The target is a bacterial AlwI family type II restriction endonuclease.

Target sequence: MKPWSISTTVRNPERLRDFLKILKLLEGKPFNNANQEKYQILLIQHKLYFPTNIPAKYRKYNDTPELEMPYNVAEEIFYHQKYEDPAMRGRQSVNPLNKLGFCVAREREGNIIITELGNRFITGDYDIGYIFFKSLLKLQFPNPWSDDFFIELEGGVN

Starting minibinder sequence: FMYSWEEVKNMSKMEAVDAFEIELDMFGADKEDLRRILEELRMFLEIFRRQGDEFLAEVVEGFIKVVEKKLSQ

A model of the two together, with the target as the first chain:
Amino acid sequence: MKPWSISTTVRNPERLRDFLKILKLLEGKPFNNANQEKYQILLIQHKLYFPTNIPAKYRKYNDTPELEMPYNVAEEIFYHQKYEDPAMRGRQSVNPLNKLGFCVAREREGNIIITELGNRFITGDYDIGYIFFKSLLKLQFPNPWSDDFFIELEGGVN
Amino acid sequence: FMYSWEEVKNMSKMEAVDAFEIELDMFGADKEDLRRILEELRMFLEIFRRQGDEFLAEVVEGFIKVVEKKLSQ
């Protein structure tokens, strides 16, 4: 019997769109460790991701929405976390966008590509992107190993 | 969750828990979502414990802690 995944729901598609907009800043660049780290740093800079260990002198950026965070501050916050594999953080943040079909950023030496679907989602083509997005979690993305198991248990993976 | 349980087996517990937390944050899970997910996690915990899968059971315990922390906020 093969287990399957947990049913997560995209509750805030505008937030997800913002994550993709940040990835688009790196479009055309190689998906190497440096750019994987840069993606996560940009997420911190644009206040889309708040790491646990924020130095006290920088907490004002979280408390004051209109105060723009410089890139070098986000970079310092990022490395202050002392991650064992800092690039992995960026890969983990990109992977849902890959699996939803909004980007291609998985090849070792491949460049970051925002797909046509991804670009439609960014521009606010709600008939296609939003409808697909609301429906994707209801239609259950195939777990490569688990589809039959889930049906048998009557558990709702949507 | 965009990672299958088979993919989770190829991660450390810390990596899996971090990926789960990132996804919940990215998708904007609200408290209703979190309560539902918590019930699913309790089901998976029972399944993995019955199967003797200590690793996945410990990962699920980590996921539960993430959800409980977010619910307490």

All structures and outcomes here are computed predictions, untested by experiment.

## Design 1: E40Q

What happens when E40Q removes a negative charge from the binder's third helix?

Result: The mutation is predicted to be neutral, and the starting design remains the parent sequence. Glutamate and glutamine both hydrogen bond to the backbone of target S7, although glutamine lies less snugly against that residue. The charge itself seems dispensable here.

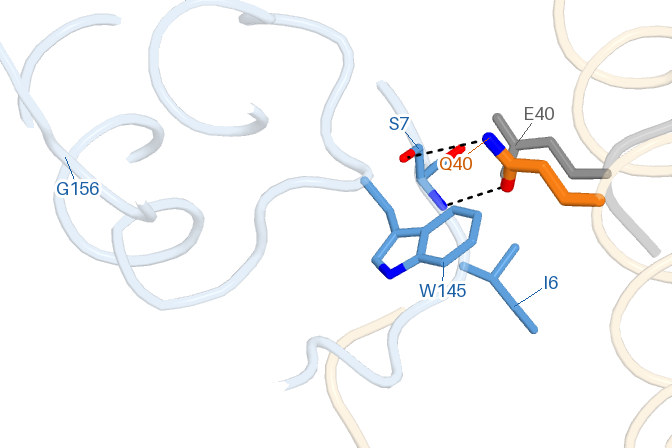
E40Q near target I6 and S7, with the old side chain in gray, the new one in orange and target residues in blue. Dashes in these pictures mark polar contacts in a single prediction; the text follows the consensus of the predictions, so the two can differ.

## Design 2: F27Q and A29W

How does the binder respond to F27Q at the end of helix 2, together with A29W in the following loop?

Result: The pair is predicted to be deleterious and is dropped. In the parent sequence, F27 nestles against target T9, V10 and L16 while its backbone bonds to those of target R11 and N12. Binder A29 only grazes target R11. The variant cannot be placed reliably on the target, and the lost phenyl ring, the bulky tryptophan or both could be responsible.

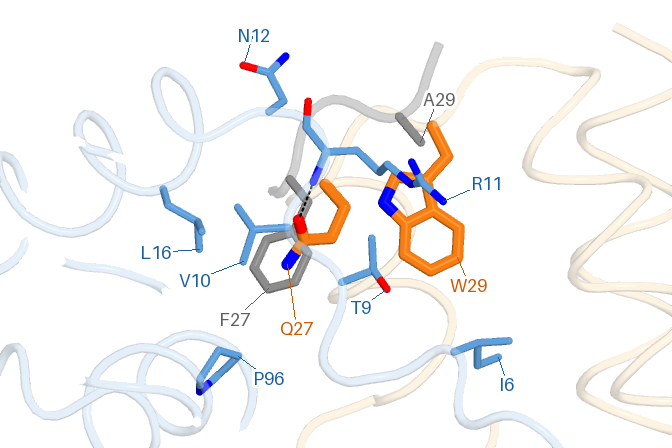
F27Q and A29W with target T9, V10, R11, N12 and L16.

## Design 3: D25T

What does D25T, a swap from an acid to a small uncharged residue, do in helix 2?

Result: It is predicted to stabilize the complex and joins the parent sequence. The salt bridge to target R15 disappears, but the backbone hydrogen bond to that residue survives. Meanwhile, binder E21 and I22 both come to rest against target Y49, with E21 adding a hydrogen bond. Engaging this tyrosine may be worth more than the lost charge pair.

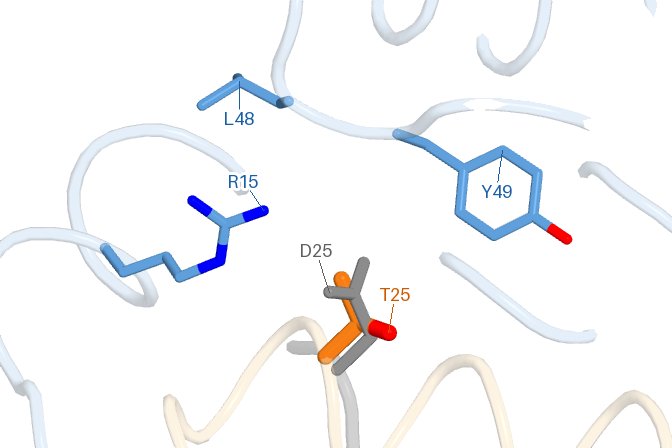
D25T beside target R15, L48 and Y49.

## Design 4: W5L

How does W5L, which puts a smaller hydrophobic residue in helix 1, fare?

Result: The mutation is predicted to be beneficial and is carried forward. The tryptophan lies against target S5 and I6, whereas leucine meets target W4. Binder F1 and the backbone of binder Y3 also engage W4, the latter giving up its bond to target S5. The smaller side chain plausibly lets the binder's N-terminus settle around the target's tryptophan.

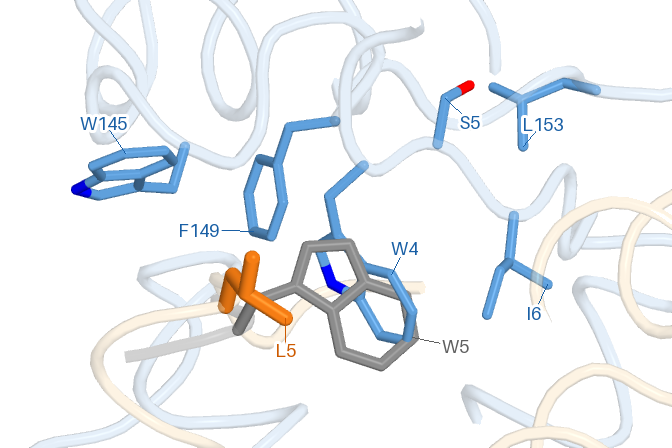
W5L with target W4, S5 and I6.

## Design 5: E7R

What follows from reversing a charge in helix 1 with E7R?

Result: The reversal is predicted to destabilize the complex greatly, so E7 stays. The glutamate forms a salt bridge with target K99, while the arginine variant has no dependable binding arrangement. A likely reason is that attraction to the lysine turns into repulsion.

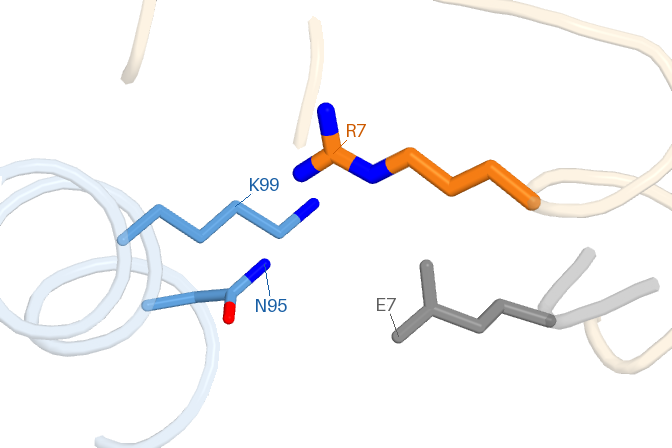
E7R near target N95 and K99.

## Design 6: A29M

What is the effect of A29M, which lengthens a side chain in the loop after helix 2?

Result: This change is predicted to be beneficial and enters the parent sequence. Alanine scarcely reaches target R11, but methionine stretches across target T8 and T9. Its flexible, nonpolar chain appears to cover enough extra surface to offset a lost hydrogen bond between binder R36 and target T9.

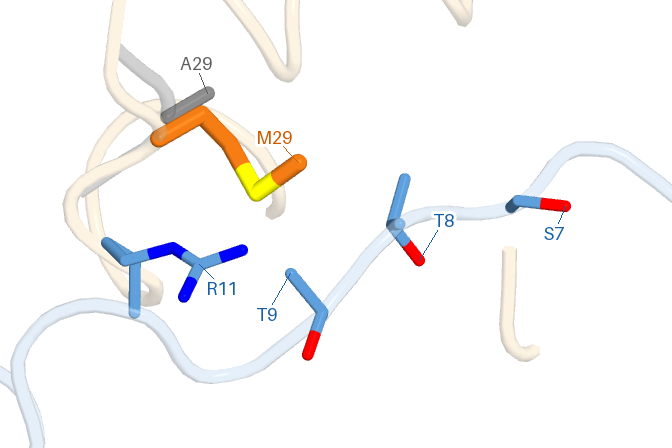
A29M alongside target T8, T9 and R11.

## Design 7: V8T

Does it matter if V8T replaces a methyl group with a hydroxyl in helix 1?

Result: The swap is predicted to be deleterious, and V8 is retained. Both residues only brush target W4. Elsewhere, binder M26 gains contact with target S93 and binder M43 loses contact with target K2. These shifts do not clearly explain the outcome, though a polar group may sit poorly in this part of the binder's fold.

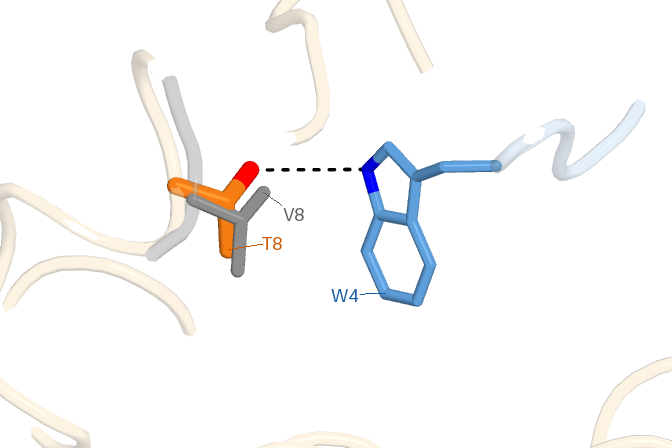
V8T near target W4, with the old binder laid onto the new pose.

## Design 8: A19E

What does A19E change by placing a longer, acidic residue in helix 2?

Result: Its predicted effect is neutral, and the parent sequence keeps A19. Alanine makes marginal contact with target Q92, while glutamate leans on it and hydrogen bonds to target N95. The new bond may only repay the cost of drawing a charged group out of water.

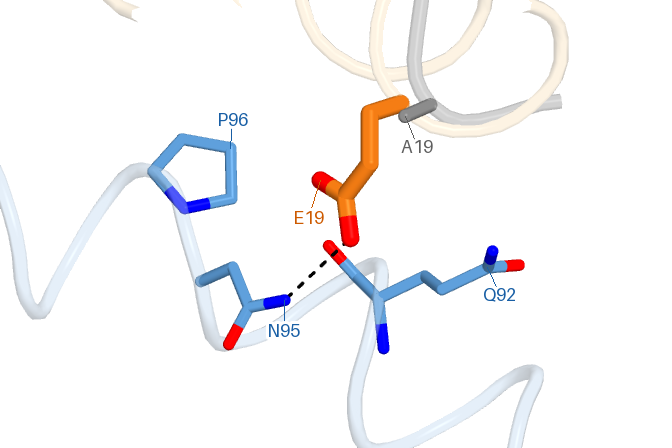
A19E with target Q92, N95 and P96.

## Design 9: E23D and F27L

How do two conservative mutations in helix 2, E23D and F27L, play out together?

Result: They are predicted to be strongly deleterious, and neither is kept. Binder E23 touches and hydrogen bonds to target T8, but the shorter aspartate does neither. Leucine preserves the contacts of F27 with target T9 and V10, along with its backbone bonds, yet it too loses T8. Releasing that threonine is a plausible cause, although the two mutations cannot be judged separately.

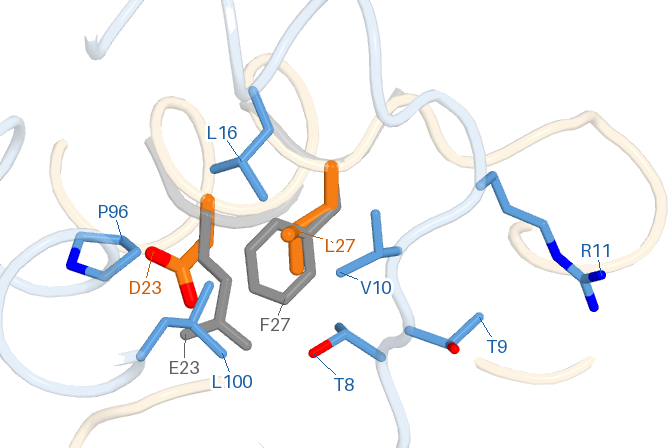
E23D and F27L among target T8, T9, V10 and P96.

## Design 10: M14Y and E21D

What comes of combining M14Y and E21D, an added ring and a shortened acid in helix 2?

Result: The combination is predicted to stabilize the complex, and both mutations pass into the parent sequence. Binder position 14 stays peripheral, skimming target R89 instead of E84, and D21 holds target Y49 much as E21 does. Farther away, the backbone of binder M2 gains a hydrogen bond to target N95, while binder Y3 loses its own bond to N95 and moves from target K99 to Q92. This reshuffling offers no clear explanation, and neither mutation can take the credit alone.

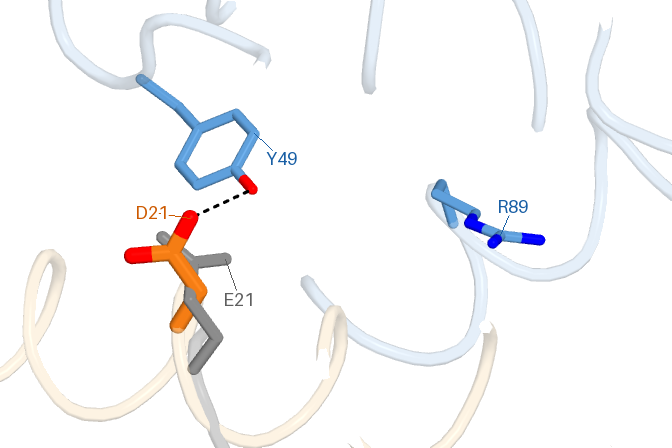
E21D beside target Y49 and R89.

## Design 11: I22T and F44Y

What if I22T in helix 2 and F44Y in helix 3 each bring a hydroxyl to a nonpolar position?

Result: A large destabilization of the complex is predicted, so the parent sequence stands. Binder I22 fits against target Y49 and S93, whereas threonine hydrogen bonds to target R89, which loses its salt bridge with binder E15. Y44 keeps the contacts of F44 with target W4, S5 and I6 and bonds to the S5 backbone, but loses target P3. The new hydrogen bonds seem a poor trade for the lost contacts, though either mutation could dominate.

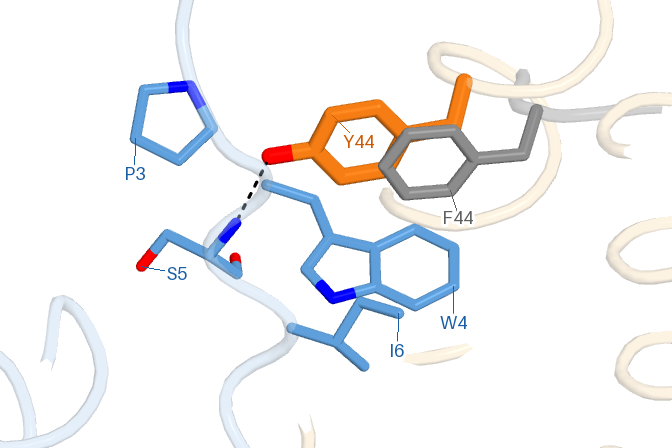
F44Y against target P3, W4, S5 and I6.

## Design 12: M2Y

How does an aromatic ring suit the binder's N-terminal loop when introduced by M2Y?

Result: The mutation is predicted to be highly deleterious and is discarded. Methionine tucks against target P96, K99 and L100, and its backbone hydrogen bonds to target N95 and K99. With tyrosine, no trustworthy placement emerges. A broad, rigid ring may not fit where a flexible chain does.

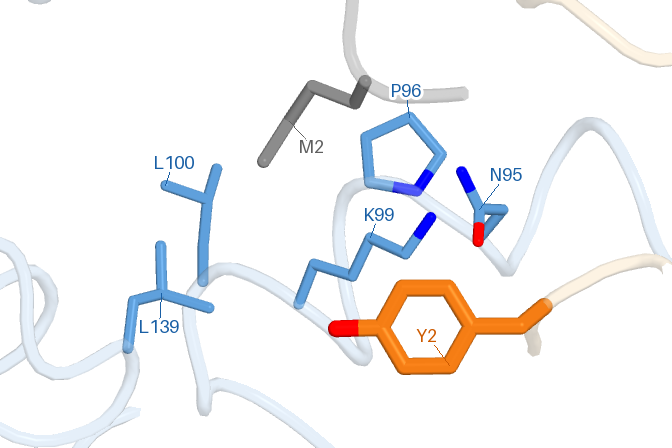
M2Y near target P96, K99 and L100, with the variant laid onto the earlier design's pose.

## Design 13: F27H

What happens when F27H exchanges one aromatic ring for another in helix 2?

Result: Histidine is predicted to destabilize the complex severely, and F27 remains. Phenylalanine spans target T8, T9, V10, L16 and P96. Histidine keeps the backbone bonds to target R11 and N12 and adds a hydrogen bond to the T8 backbone, but loses T9, L16 and P96. Binder I37 also parts from target S7 and T8. The site appears to need a large nonpolar ring, which fits the paired designs containing F27Q and F27L.

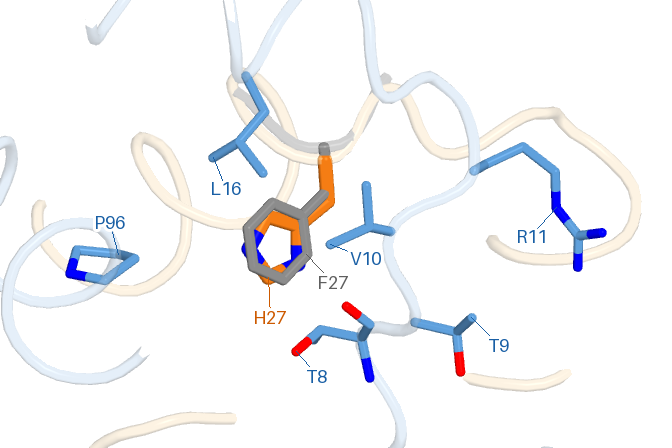
F27H among target T8, T9, V10, L16 and P96.

## Design 14: F1R

What does F1R do by placing a charged side chain on the binder's first residue?

Result: It is predicted to be strongly deleterious and is not adopted. F1 rests on target W4 and I6, with backbone hydrogen bonds to target I6 and T8. The arginine variant's position on the target is uncertain. The phenyl ring probably anchors the terminus to this hydrophobic patch, a job that suits a charged group poorly.

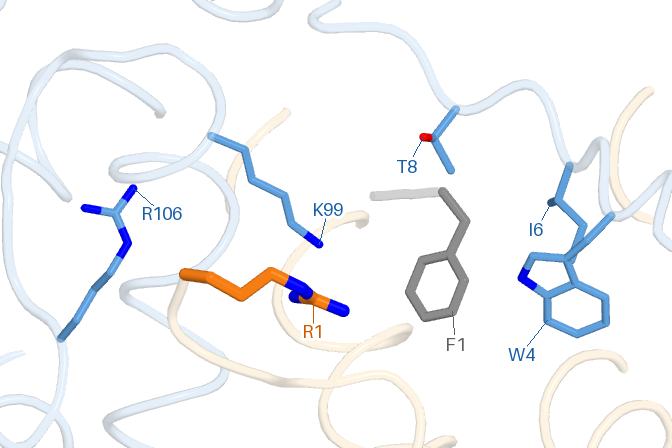
F1R near target W4, I6 and T8, with the variant laid onto the earlier design's pose.

## Design 15: E6D

Does shortening an acid in helix 1 with E6D make a difference?

Result: The change is predicted to be neutral, leaving the parent sequence as it is. Neither glutamate nor aspartate makes a lasting contact with the target, and the charge is preserved, so there is presumably little to gain or lose.

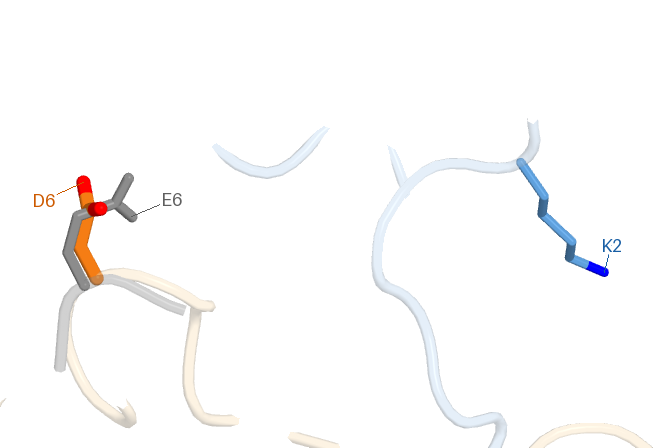
E6D shown with target K2.

## Design 16: M2G

What happens in the N-terminal loop when M2G removes a side chain altogether?

Result: Glycine is predicted to destabilize the complex greatly, so M2 stays. Nothing is left to fill the methionine's place against target P96, K99 and L100, and the variant cannot be positioned with confidence. Glycine may also loosen the loop. Together with M2Y, this suggests that the site needs a side chain and is particular about its shape.

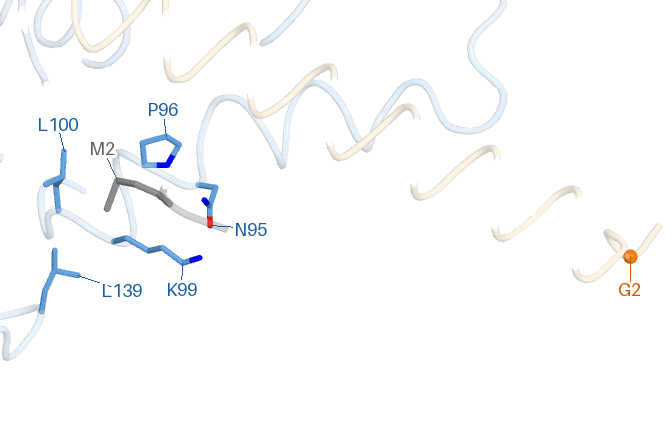
M2G near target P96, K99 and L100, with the variant laid onto the earlier design's pose.

## Design 17: E15P

How does E15P, a proline near the start of helix 2, affect the design?

Result: The predicted effect is strongly deleterious, and E15 is kept. Although close to the like charge of target D85, the glutamate lies against target M88, forms a salt bridge with target R89 and bonds through its backbone to target Q92. The proline variant yields no reliable arrangement. Loss of the charge pair, distortion of the local backbone or both may be the cause.

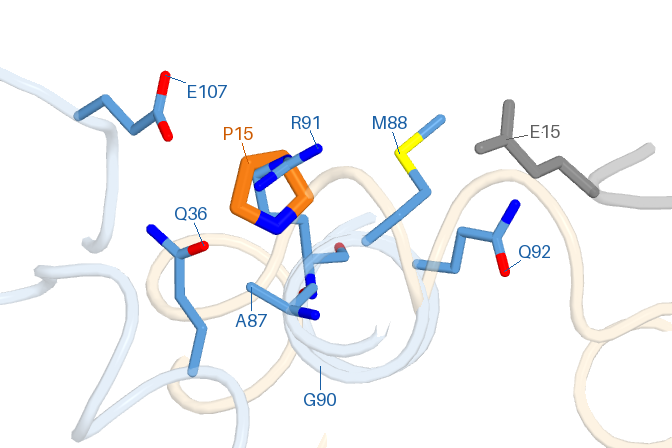
E15P near target M88 and Q92, with the variant laid onto the earlier design's pose.

## The resulting binder

The best design overall comes from Design 10 and carries W5L, M14Y, E21D, D25T and A29M. It is predicted to form a far more stable complex than the starting design, with a confidently modelled interface.

Final sequence: FMYSLEEVKNMSKYEAVDAFDIELTMFGMDKEDLRRILEELRMFLEIFRRQGDEFLAEVVEGFIKVVEKKLSQ

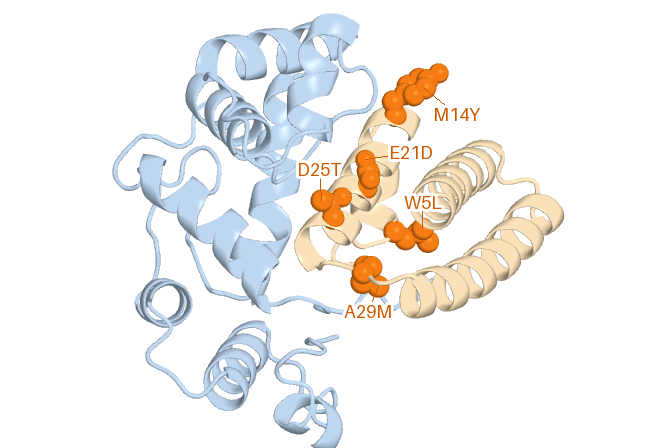
The whole final complex, with the target in pale blue, the binder in pale orange and the side chains changed by W5L, M14Y, E21D, D25T and A29M as orange spheres.

## What this target wants

The predictions favor a binder that covers the target's N-terminal stretch, from W4 to N12, with well-fitted nonpolar side chains and backbone hydrogen bonds. Binder F1 and F44 meet target W4 and I6, and leucine is preferred to tryptophan at binder position 5. Around target T8, the favored binder residues are phenylalanine at 27, methionine at 29 and probably a full-length glutamate at 23.

Near target K99, the predictions favor a flexible methionine at binder position 2 and a negative charge at 7. Binder E15 pairs with target R89, while binder D21, I22 and an uncharged T25 gather around target Y49. Binder positions 6, 19 and 40 tolerate the one substitution tried at each.

The predictions disfavor arginine at binder position 1 or 7, tyrosine or glycine at 2, threonine at 8, proline at 15, a polar ring at 27, and I22T combined with F44Y. In these models, an extra hydrogen bond is no guarantee of improvement, especially when it comes at the expense of nonpolar contact.